Q: The target is the tRNA threonylcarbamoyladenosine biosynthesis protein TsaE from a Planctomycetota bacterium.

Target sequence: MHPKPTFPDHFADGAGQWEVHLPDLTATQALGESIGNIAKPGLVVALVGELGAGKTSLVQGLAKGLGVPDPGQVTSPTFTLLMEHHGRLPLYHADGYRLKNPWEWVDLGGDEALASGGVICIEWPDKLGQFLPEKHLRISLIHAGCGGRQATLQWHN

Starting minibinder: MYTPIAKRAMRRQARMVELAQQGLSDEELFARFGLTRPTFEFILREYRADPEGTFRRLAEALAQ

Predicted complex (target, then binder):
């Protein structure tokens, strides 16, 4: 059994940077769950990483921590680009990979999701350009040896 | 096919550009509609570049 990731106290206050090794995708899901357990209204999570780095597994964990029913059914929103799930707070799961222009984000309801008081989790966040909120939790997942990942979590303000 | 949140977003856009056409100032529009600054500036820039196209796009999307 792998240890569950634990945030430093000041990290939960919306500041700082934290690095953690995730030995497998179960650990990635556990990290997401810990974030979901403490998430406050309006949290924006920006997920950076190559295909297969575990971004959607992290979102599944986040959904579980928020109490979304059947979190294993959370998948990357390939065709809709922005999906809503219902837990303790609304969870909006966005994927910027296929965005072709800013109209898609604006018309999909990105600002409505931001105003909702829910949690917004965005894969491929740099595709949003100026529409990515300046204040967010950025999580970078990089493949590490032996099938693991290195996660870097950093608050942006 | 548009989700409910997407339709709400497009209705807000349509109302904002209608008021812009009627002459409300940028400050009045920004204060009124609760958009982030980048989204607000983008919508107005696109509307001013092609007013008729913006109304047509939004009307077609909302008719679905």
């Amino acid at each position: 059994m792998h240890p569950k990731p634990t945030f430093p106290d000041h990290f939960a206050d919306g500041a700082g940077q934290w690095e953690v090794h995730l030995p497998d995708l179960t650990a990635t899901q556990a990290l997401g769950e810990s974030i979901g357990n403490i998430a406050k209204p309006g949290l924006v999570v920006a997920l950076v990483g190559e295909l297969g780095a575990g971004k959607t597994s992290l979102v599944q964990g986040l959904a579980k921590g928020l109490g979304v029913p059947d979190p294993g059914q959370v998948t990357s929103p390939t065709f809709t680009l922005l999906m809503e799930h219902h837990g303790r707070l609304p969870l909006y799961h966005a994927d910027g990979y296929r965005l072709k222009n800013p109209w898609e984000w604006v018309d999909l309801g990105g600002d409505e999701a931001l105003a909702s008081g829910g949690v917004i989790c965005i894969e491929w966040p740099d595709k949003l350009g100026q529409f990515l909120p300046e204040k967010h939790l950025r999580i970078s997942l990089i493949h590490a040896g032996c099938g693991g990942r290195q996660a870097t979590l950093q608050w942006h303000n | 096919m548009y989700t409910p949140i997407a339709k709400r977003a497009m209705r807000r856009q349509a109302r904002m550009v209608e008021l812009a056409q009627q002459g409300l100032s940028d400050e009045e529009l920004f204060a009124r509609f609760g958009l982030t600054r980048p989204t607000f500036e983008f919508i107005l820039r696109e509307y001013r570049a092609d007013p008729e196209g913006t109304f047509r796009r939004l009307a077609e999307a909302l008719a679905q």

A: Every structure and binding effect here is inferred by computation, not measured.

Q: The first candidate carries the binder mutations Ile5Glu and Gln21Glu. Ile5 rests against the target's Tyr92, Gly109, Glu112 and Ala113; Gln21 has no consistent partner. Give me a call: keep, cut, or indifferent?

A: Cut; predicted binding worsens sharply, and no reliable complex emerges. Glutamate at position 5 would put a negative charge on a largely nonpolar patch beside the target's Glu112, making it the likelier culprit.

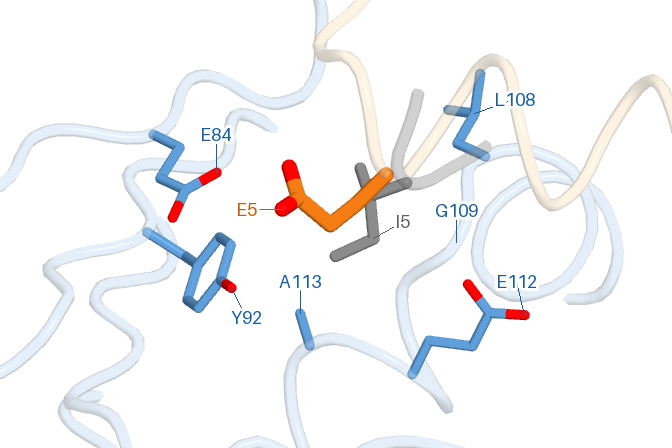
Ile5Glu near the target's Tyr92, Glu112 and Ala113, with the old side chain gray, the new one orange and target residues blue. Each close-up shows one of several predicted models, with close polar atoms joined by dashes; a bond that most other predictions lack is treated as absent in the text.

Q: Next are Thr39Ser and Ile43Val, in helix 3. Both original residues touch the target's Val106, and Thr39 also lies against and hydrogen-bonds to Asp111. Is binding diminished?

A: No; it is predicted to be enhanced, and this becomes the incumbent. Ser39 keeps the hydrogen bond and the Val106 contact, Val43 only grazes Val106, and the binder's Ala9 now meets the target's Glu112. Smaller side chains may let the binder settle differently.

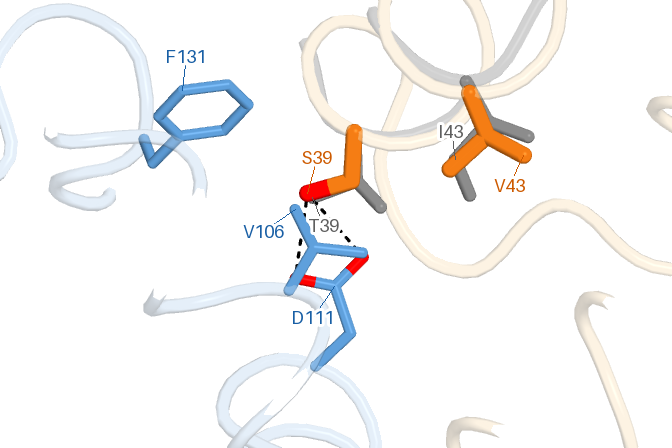
Thr39Ser and Ile43Val with the target's Val106 and Asp111.

Q: Ala6, in helix 1, touches the target's Leu108, and the loop residue Leu35 touches its Asp111. Rate Ala6Trp with Leu35His.

A: Harmful, most likely. Trp6 still meets Leu108, and His35 reaches the target's Ala115 as well as Asp111. These contacts do not explain the predicted loss.

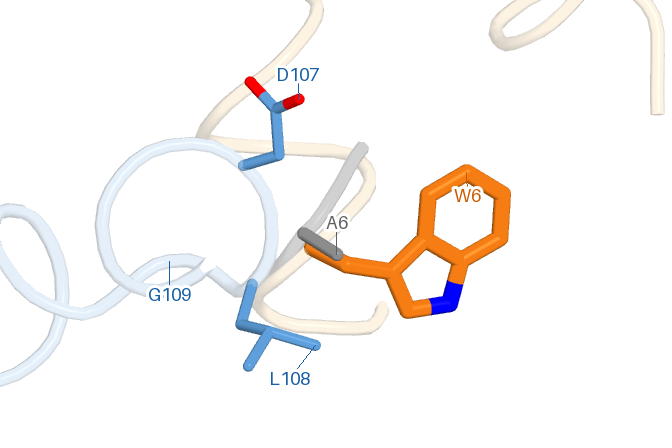
Ala6Trp beside the target's Asp107, Leu108 and Gly109.

Q: Leu35 lies against the target's Asp111, and Phe42, in helix 3, against its Trp103 and Phe131. Keep, cut, or indifferent on Leu35Asn with Phe42Leu?

A: Cut; modelled binding worsens. Asn35 hydrogen-bonds to Asp111's backbone, but the binder's Thr36 loses its backbone hydrogen bond and packing with that residue. Leu42 keeps Phe131 while trading Trp103 for the target's Pro102. Either loss could be responsible.

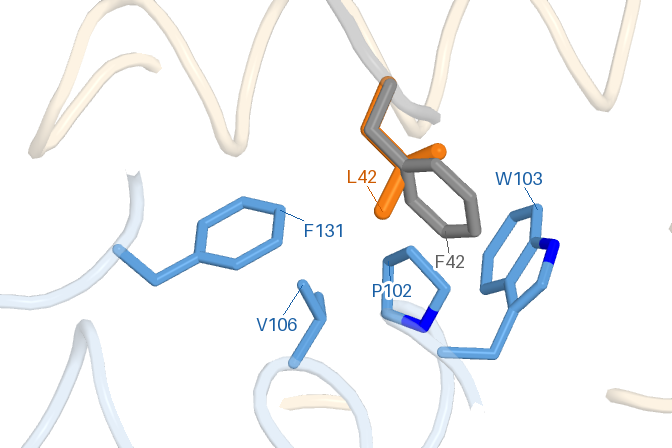
Phe42Leu among the target's Pro102, Trp103 and Phe131.

Q: Ser39 touches the target's Val106 and hydrogen-bonds to Asp111, while Phe42 meets Trp103 and Phe131. Do Ser39Arg and Phe42Met diminish binding?

A: Yes, severely in the prediction, which finds no dependable pose. Arginine may be too large for serine's spot, despite the nearby acid, and methionine gives up a ring between aromatic partners.

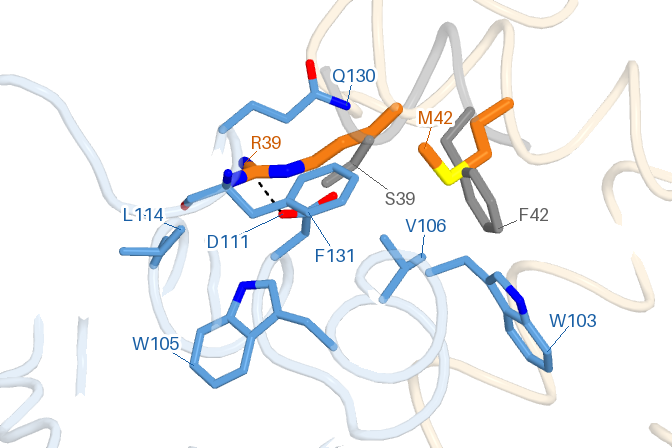
Ser39Arg and Phe42Met with the target's Trp103, Val106, Asp111 and Phe131.

Q: In helix 1, Ala6 contacts the target's Leu108, and Gln13 hydrogen-bonds to its Asp107. How do you rate Ala6Glu with Gln13Leu?

A: Very harmful, most likely; the modelled placement becomes uncertain. Leucine's side chain cannot hydrogen-bond, and glutamate brings a negative charge toward Asp107, so both may contribute.

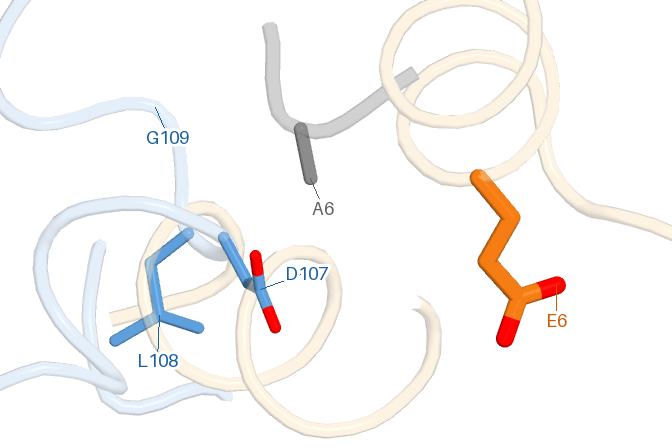
Ala6Glu overlaid on the incumbent's pose, near the target's Asp107 and Leu108.

Q: Ile5 sits against the target's Tyr92, Gly109, Glu112 and Ala113, and Leu35 against Asp111. What is your call on Ile5Leu with Leu35Val?

A: Keep; predicted binding improves, giving a new incumbent. Leu5 retains those partners and adds the target's Leu82, while Val35 adds Leu114 and Ala115. Both stay hydrophobic but branch differently, which seems to fit the nonpolar surfaces better. Neither can be credited alone.

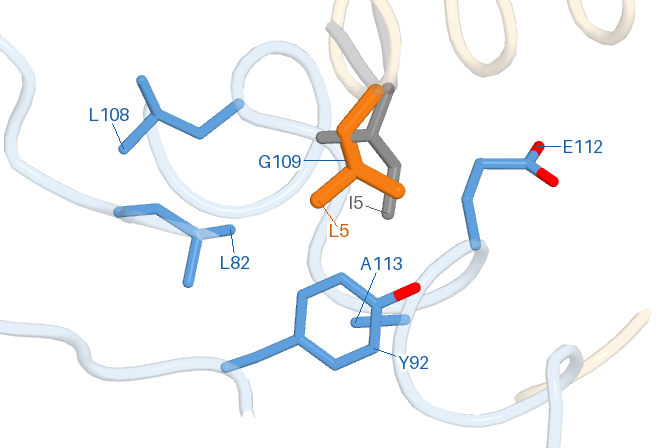
Ile5Leu among the target's Leu82, Tyr92, Glu112 and Ala113.

Q: In helix 1, Ala9 touches the target's Glu112, and Arg12 forms a salt bridge with it. Is binding diminished by Ala9Arg with Arg12Lys?

A: Yes, it is predicted to fall steeply, with no trustworthy complex. Extra positive charge looks suitable near an acid, but position 9 may lack room, and lysine may not reproduce arginine's bridging geometry.

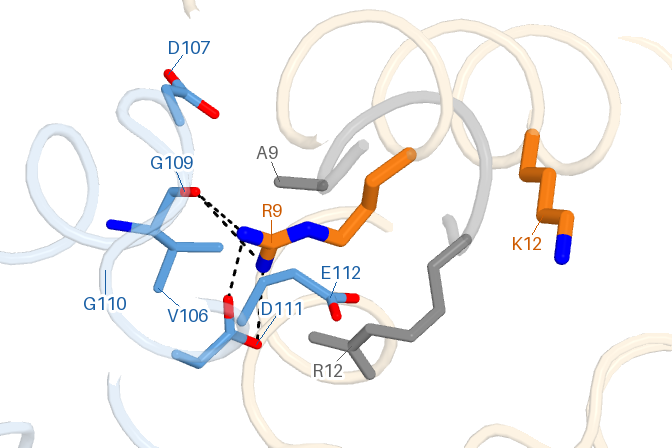
Ala9Arg and Arg12Lys near the target's Asp107, Asp111 and Glu112.

Q: Leu5 covers the target's patch around Leu82, Tyr92 and Glu112; Val35 meets Asp111, Leu114 and Ala115. Rate Leu5Glu with Val35Lys.

A: Strongly harmful, most likely, and no convincing pose is computed. Both mutations put charges on hydrophobic contacts, where shedding water is probably costly. This echoes the earlier glutamate at position 5.

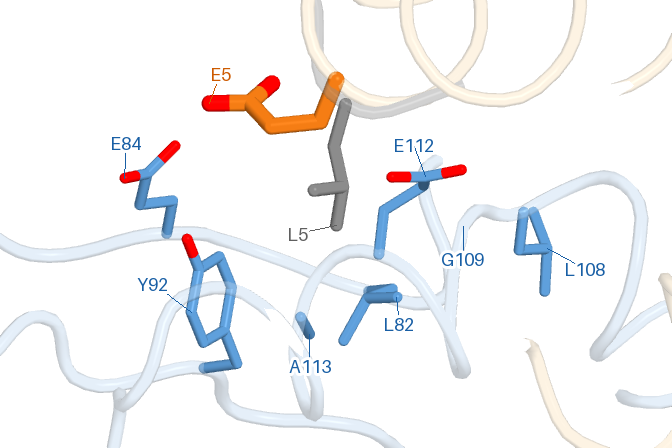
Leu5Glu overlaid on the incumbent's pose, near the target's Leu82, Tyr92 and Glu112.

Q: Back to Ala9, which touches the target's Glu112, and Arg12, which bridges to it. Ala9Val with Arg12Lys: keep, cut, or indifferent?

A: Cut; predicted binding is far weaker and the pose unresolved. Valine could crowd position 9 and suits helices less than alanine. However, this pair shares Arg12Lys with the previous one at these positions, so lysine could explain both results.

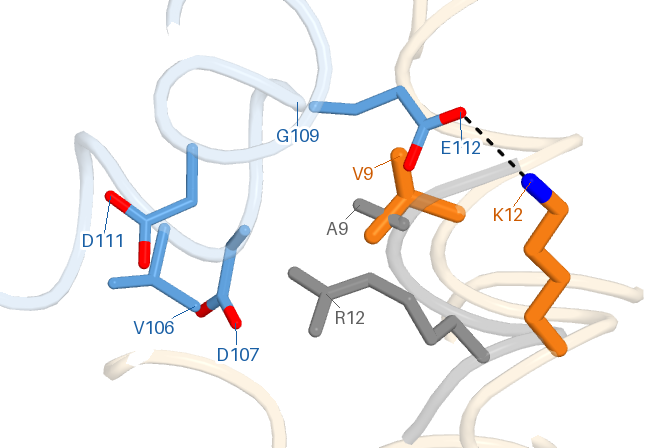
Ala9Val and Arg12Lys near the target's Asp111 and Glu112.

Q: Ala9 lies against the target's Glu112; Ser39 touches Val106 and hydrogen-bonds to Asp111. Does Ala9Arg with Ser39Leu diminish binding?

A: Yes, greatly; the prediction cannot place the binder with confidence. Arg12 is intact this time, which suggests that at least one of these small residues needs to stay small. Leucine also removes serine's hydrogen-bonding hydroxyl.

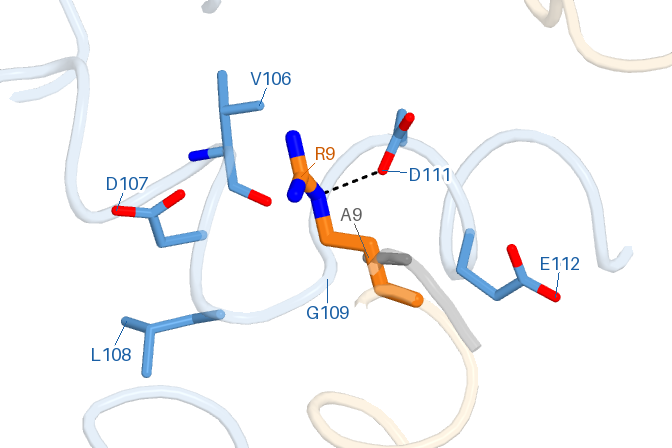
Ala9Arg near the target's Asp107, Asp111 and Glu112.

Q: Val35 contacts the target's Asp111, Leu114 and Ala115, and Phe42 its Trp103, Val106 and Phe131. Your rating for Val35Thr with Phe42Asn?

A: Very harmful, most likely, with no credible modelled complex. Threonine keeps valine's shape but adds polarity, while small, polar asparagine probably leaves the target's aromatic patch poorly covered.

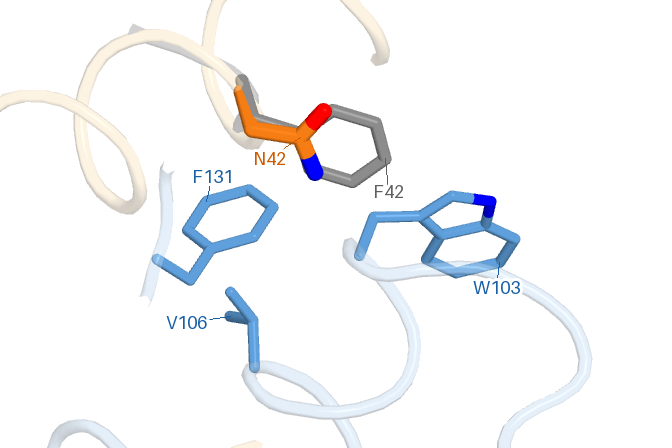
Phe42Asn with the target's Trp103, Val106 and Phe131.

Q: Val35 meets the target's Asp111, Leu114 and Ala115, while Pro38, in helix 3, rests on Gln130 and Phe131. Give me a call on Val35Ile with Pro38Ser.

A: Indifferent; predicted binding is about flat, so the incumbent stays. Ile35 loses Leu114, and the binder's Leu5 loses the target's Ala113. Ser39's neighbour Ser38 replaces proline's packing with a hydrogen bond to Gln130's backbone, which may compensate.

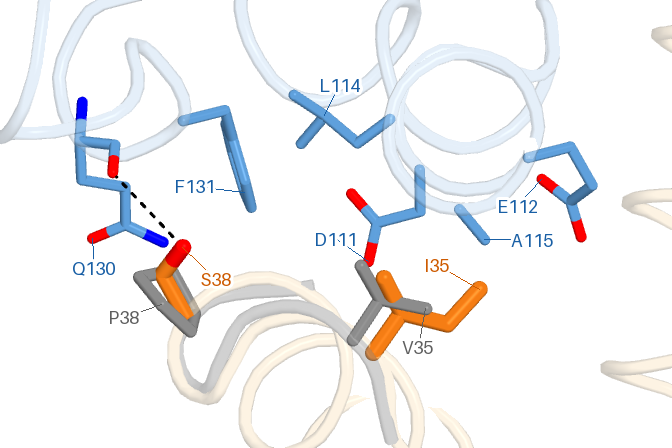
Val35Ile and Pro38Ser with the target's Leu114, Ala115, Gln130 and Phe131.

Q: Phe42 touches the target's Trp103, Val106 and Phe131, and Val43 just brushes Val106. Is binding diminished in the Phe42Tyr, Val43Tyr variant?

A: Yes, heavily, as modelled. Tyr42 keeps the same partners, and Tyr43 only skims the target's Val106 and Asp107. Elsewhere, the binder's Leu5 and Thr36 lose packing against the target's Ala113 and Asp111, respectively. The added bulk may shift the whole binder.

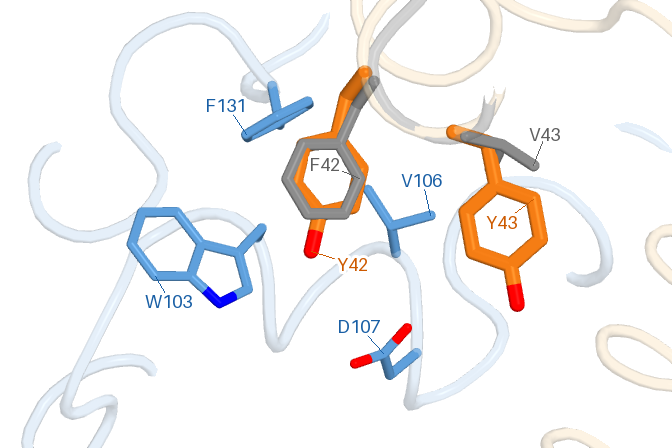
Phe42Tyr and Val43Tyr near the target's Trp103, Val106, Asp107 and Phe131.

Q: Leu5 contacts the target's Leu82, Tyr92, Gly109, Glu112 and Ala113, and Ala6 its Leu108. Rate Leu5Phe with Ala6His.

A: Very harmful, most likely. In the model, Phe5 loses Leu82 and Ala113, and His6 trades Leu108 for a hydrogen bond to the backbone of the target's Asp107. The binder's Ala9 also leaves Glu112, suggesting that the rings keep helix 1 from seating closely.

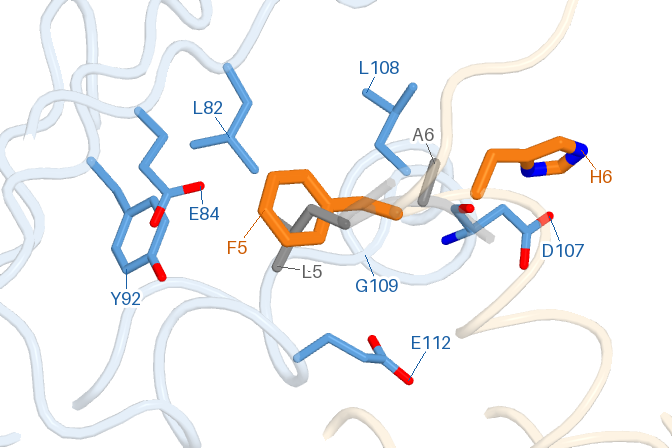
Leu5Phe and Ala6His with the target's Leu82, Tyr92, Asp107 and Leu108.

Q: Leu5 occupies the target's Leu82 and Tyr92 patch, and Phe42 its Trp103 and Phe131 patch. Keep, cut, or indifferent on Leu5Tyr with Phe42Val?

A: Cut; predicted binding worsens greatly, leaving no reliable pose. Tyrosine may be too bulky for the first site and valine too short for the second, so hydrophobicity alone seems insufficient.

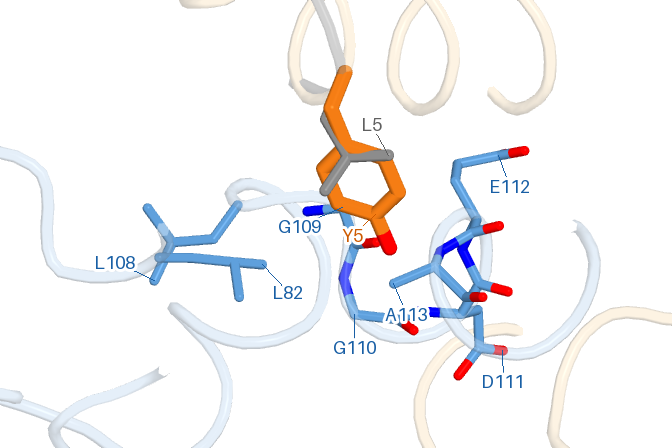
Leu5Tyr overlaid on the incumbent's pose, near the target's Leu82, Glu112 and Ala113.

Q: Leu5's partners include the target's Leu82 and Ala113. The loop residue Thr36 lies against its Asp111, hydrogen-bonding through both backbone and side chain. Do Leu5Val and Thr36Asn diminish binding?

A: Yes, in the prediction. Val5 loses Ala113, and Asn36 abandons Asp111 to hydrogen-bond with the backbone of the target's Phe131. The binder's Arg8 gains a hydrogen bond to Tyr92 and a salt bridge to Glu112 on the target, but Ala9 loses Glu112 and Gln13 its bond to Asp107. The new interactions apparently do not repay the losses.

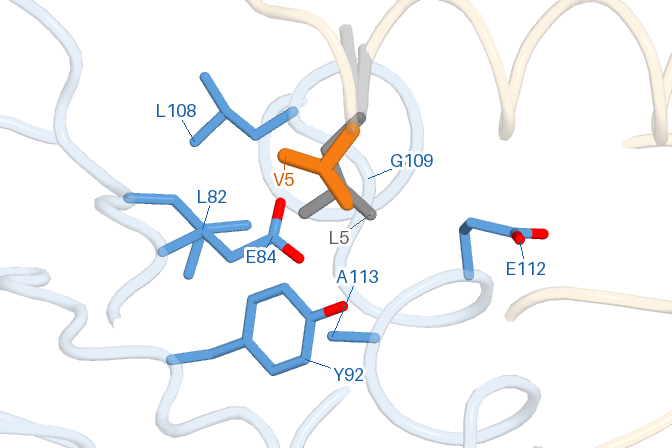
Leu5Val among the target's Leu82, Tyr92 and Ala113.

Q: Met10, in helix 1, rests on the target's Asp107, and Val43 makes marginal contact with its Val106. Rate Met10Phe with Val43Ile.

A: Beneficial, most likely, and this becomes the incumbent. In the model, Phe10 stays against Asp107, the restored Ile43 sits more fully on Val106, and the binder's Arg12 adds a salt bridge to the target's Asp111. Fuller packing and that bridge plausibly explain the gain, though the mutations' shares are unknown.

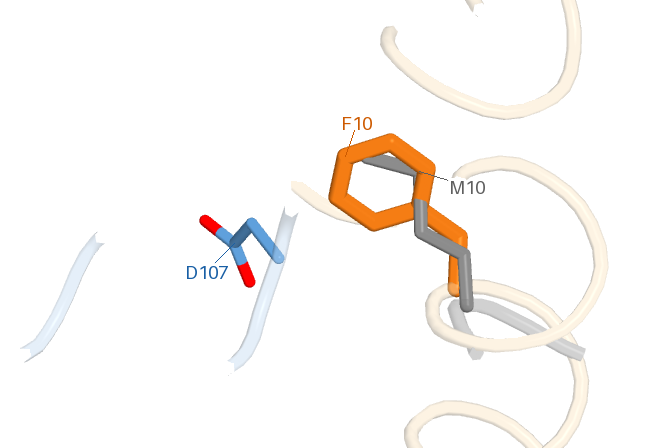
Met10Phe beside the target's Asp107.

Q: Arg8, in helix 1, lightly touches the target's Tyr92 and Glu112, while Arg12 bridges to Asp111 and Glu112. Your call on Arg8Lys with Arg12Glu?

A: Cut; computed binding worsens markedly. Lys8 lies against Glu112, but Glu12 only grazes it, the salt bridges vanish, and the binder's Val35 loses the target's Ala115. Charge reversal beside the acidic pair is the probable cause.

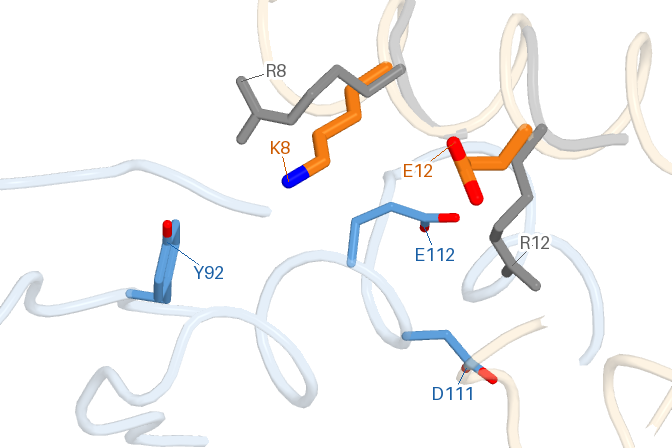
Arg12Glu and Arg8Lys with the target's Tyr92, Asp111 and Glu112.

Q: Which design comes out best overall?

A: The one carrying Ile5Leu, Met10Phe, Leu35Val and Thr39Ser, with position 43 back at isoleucine. It is predicted to bind far better than the start, with a confidently modelled interface.

Final sequence: MYTPLAKRAFRRQARMVELAQQGLSDEELFARFGVTRPSFEFILREYRADPEGTFRRLAEALAQ

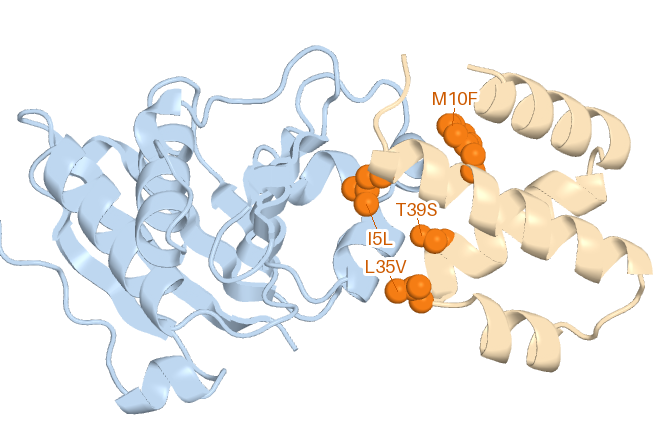
The final complex, with the target pale blue, the binder pale orange and side chains that differ from the start as orange spheres.

Q: What does this target want from a binder?

A: The mutations came in pairs, so individual preferences are inferences, but the predictions favor well-fitted hydrophobic side chains around an acidic center. On the binder, that means leucine at 5 for the target's Leu82 and Tyr92, valine or perhaps isoleucine at 35 near Leu114 and Ala115, and phenylalanine at 42 for Trp103 and Phe131. Phe10 and Ile43 together add to the fit against the target's Asp107 and Val106.

For the target's acids, the predictions favor the binder's Arg12 bridging Asp111 and Glu112, Thr36 and Ser39 hydrogen-bonding to Asp111, and Gln13 and Arg57 engaging Asp107. Binder positions 6, 9 and 39 appear best kept small, while 38 seems to accept serine.

They disfavor acidic residues at 5, 6 or 12, aromatic rings at 5 or 6, polar residues at 35, and replacing Phe42. Even positive charge, attractive as it looks against this surface, fares poorly in candidates that put it in place of a small or hydrophobic contact.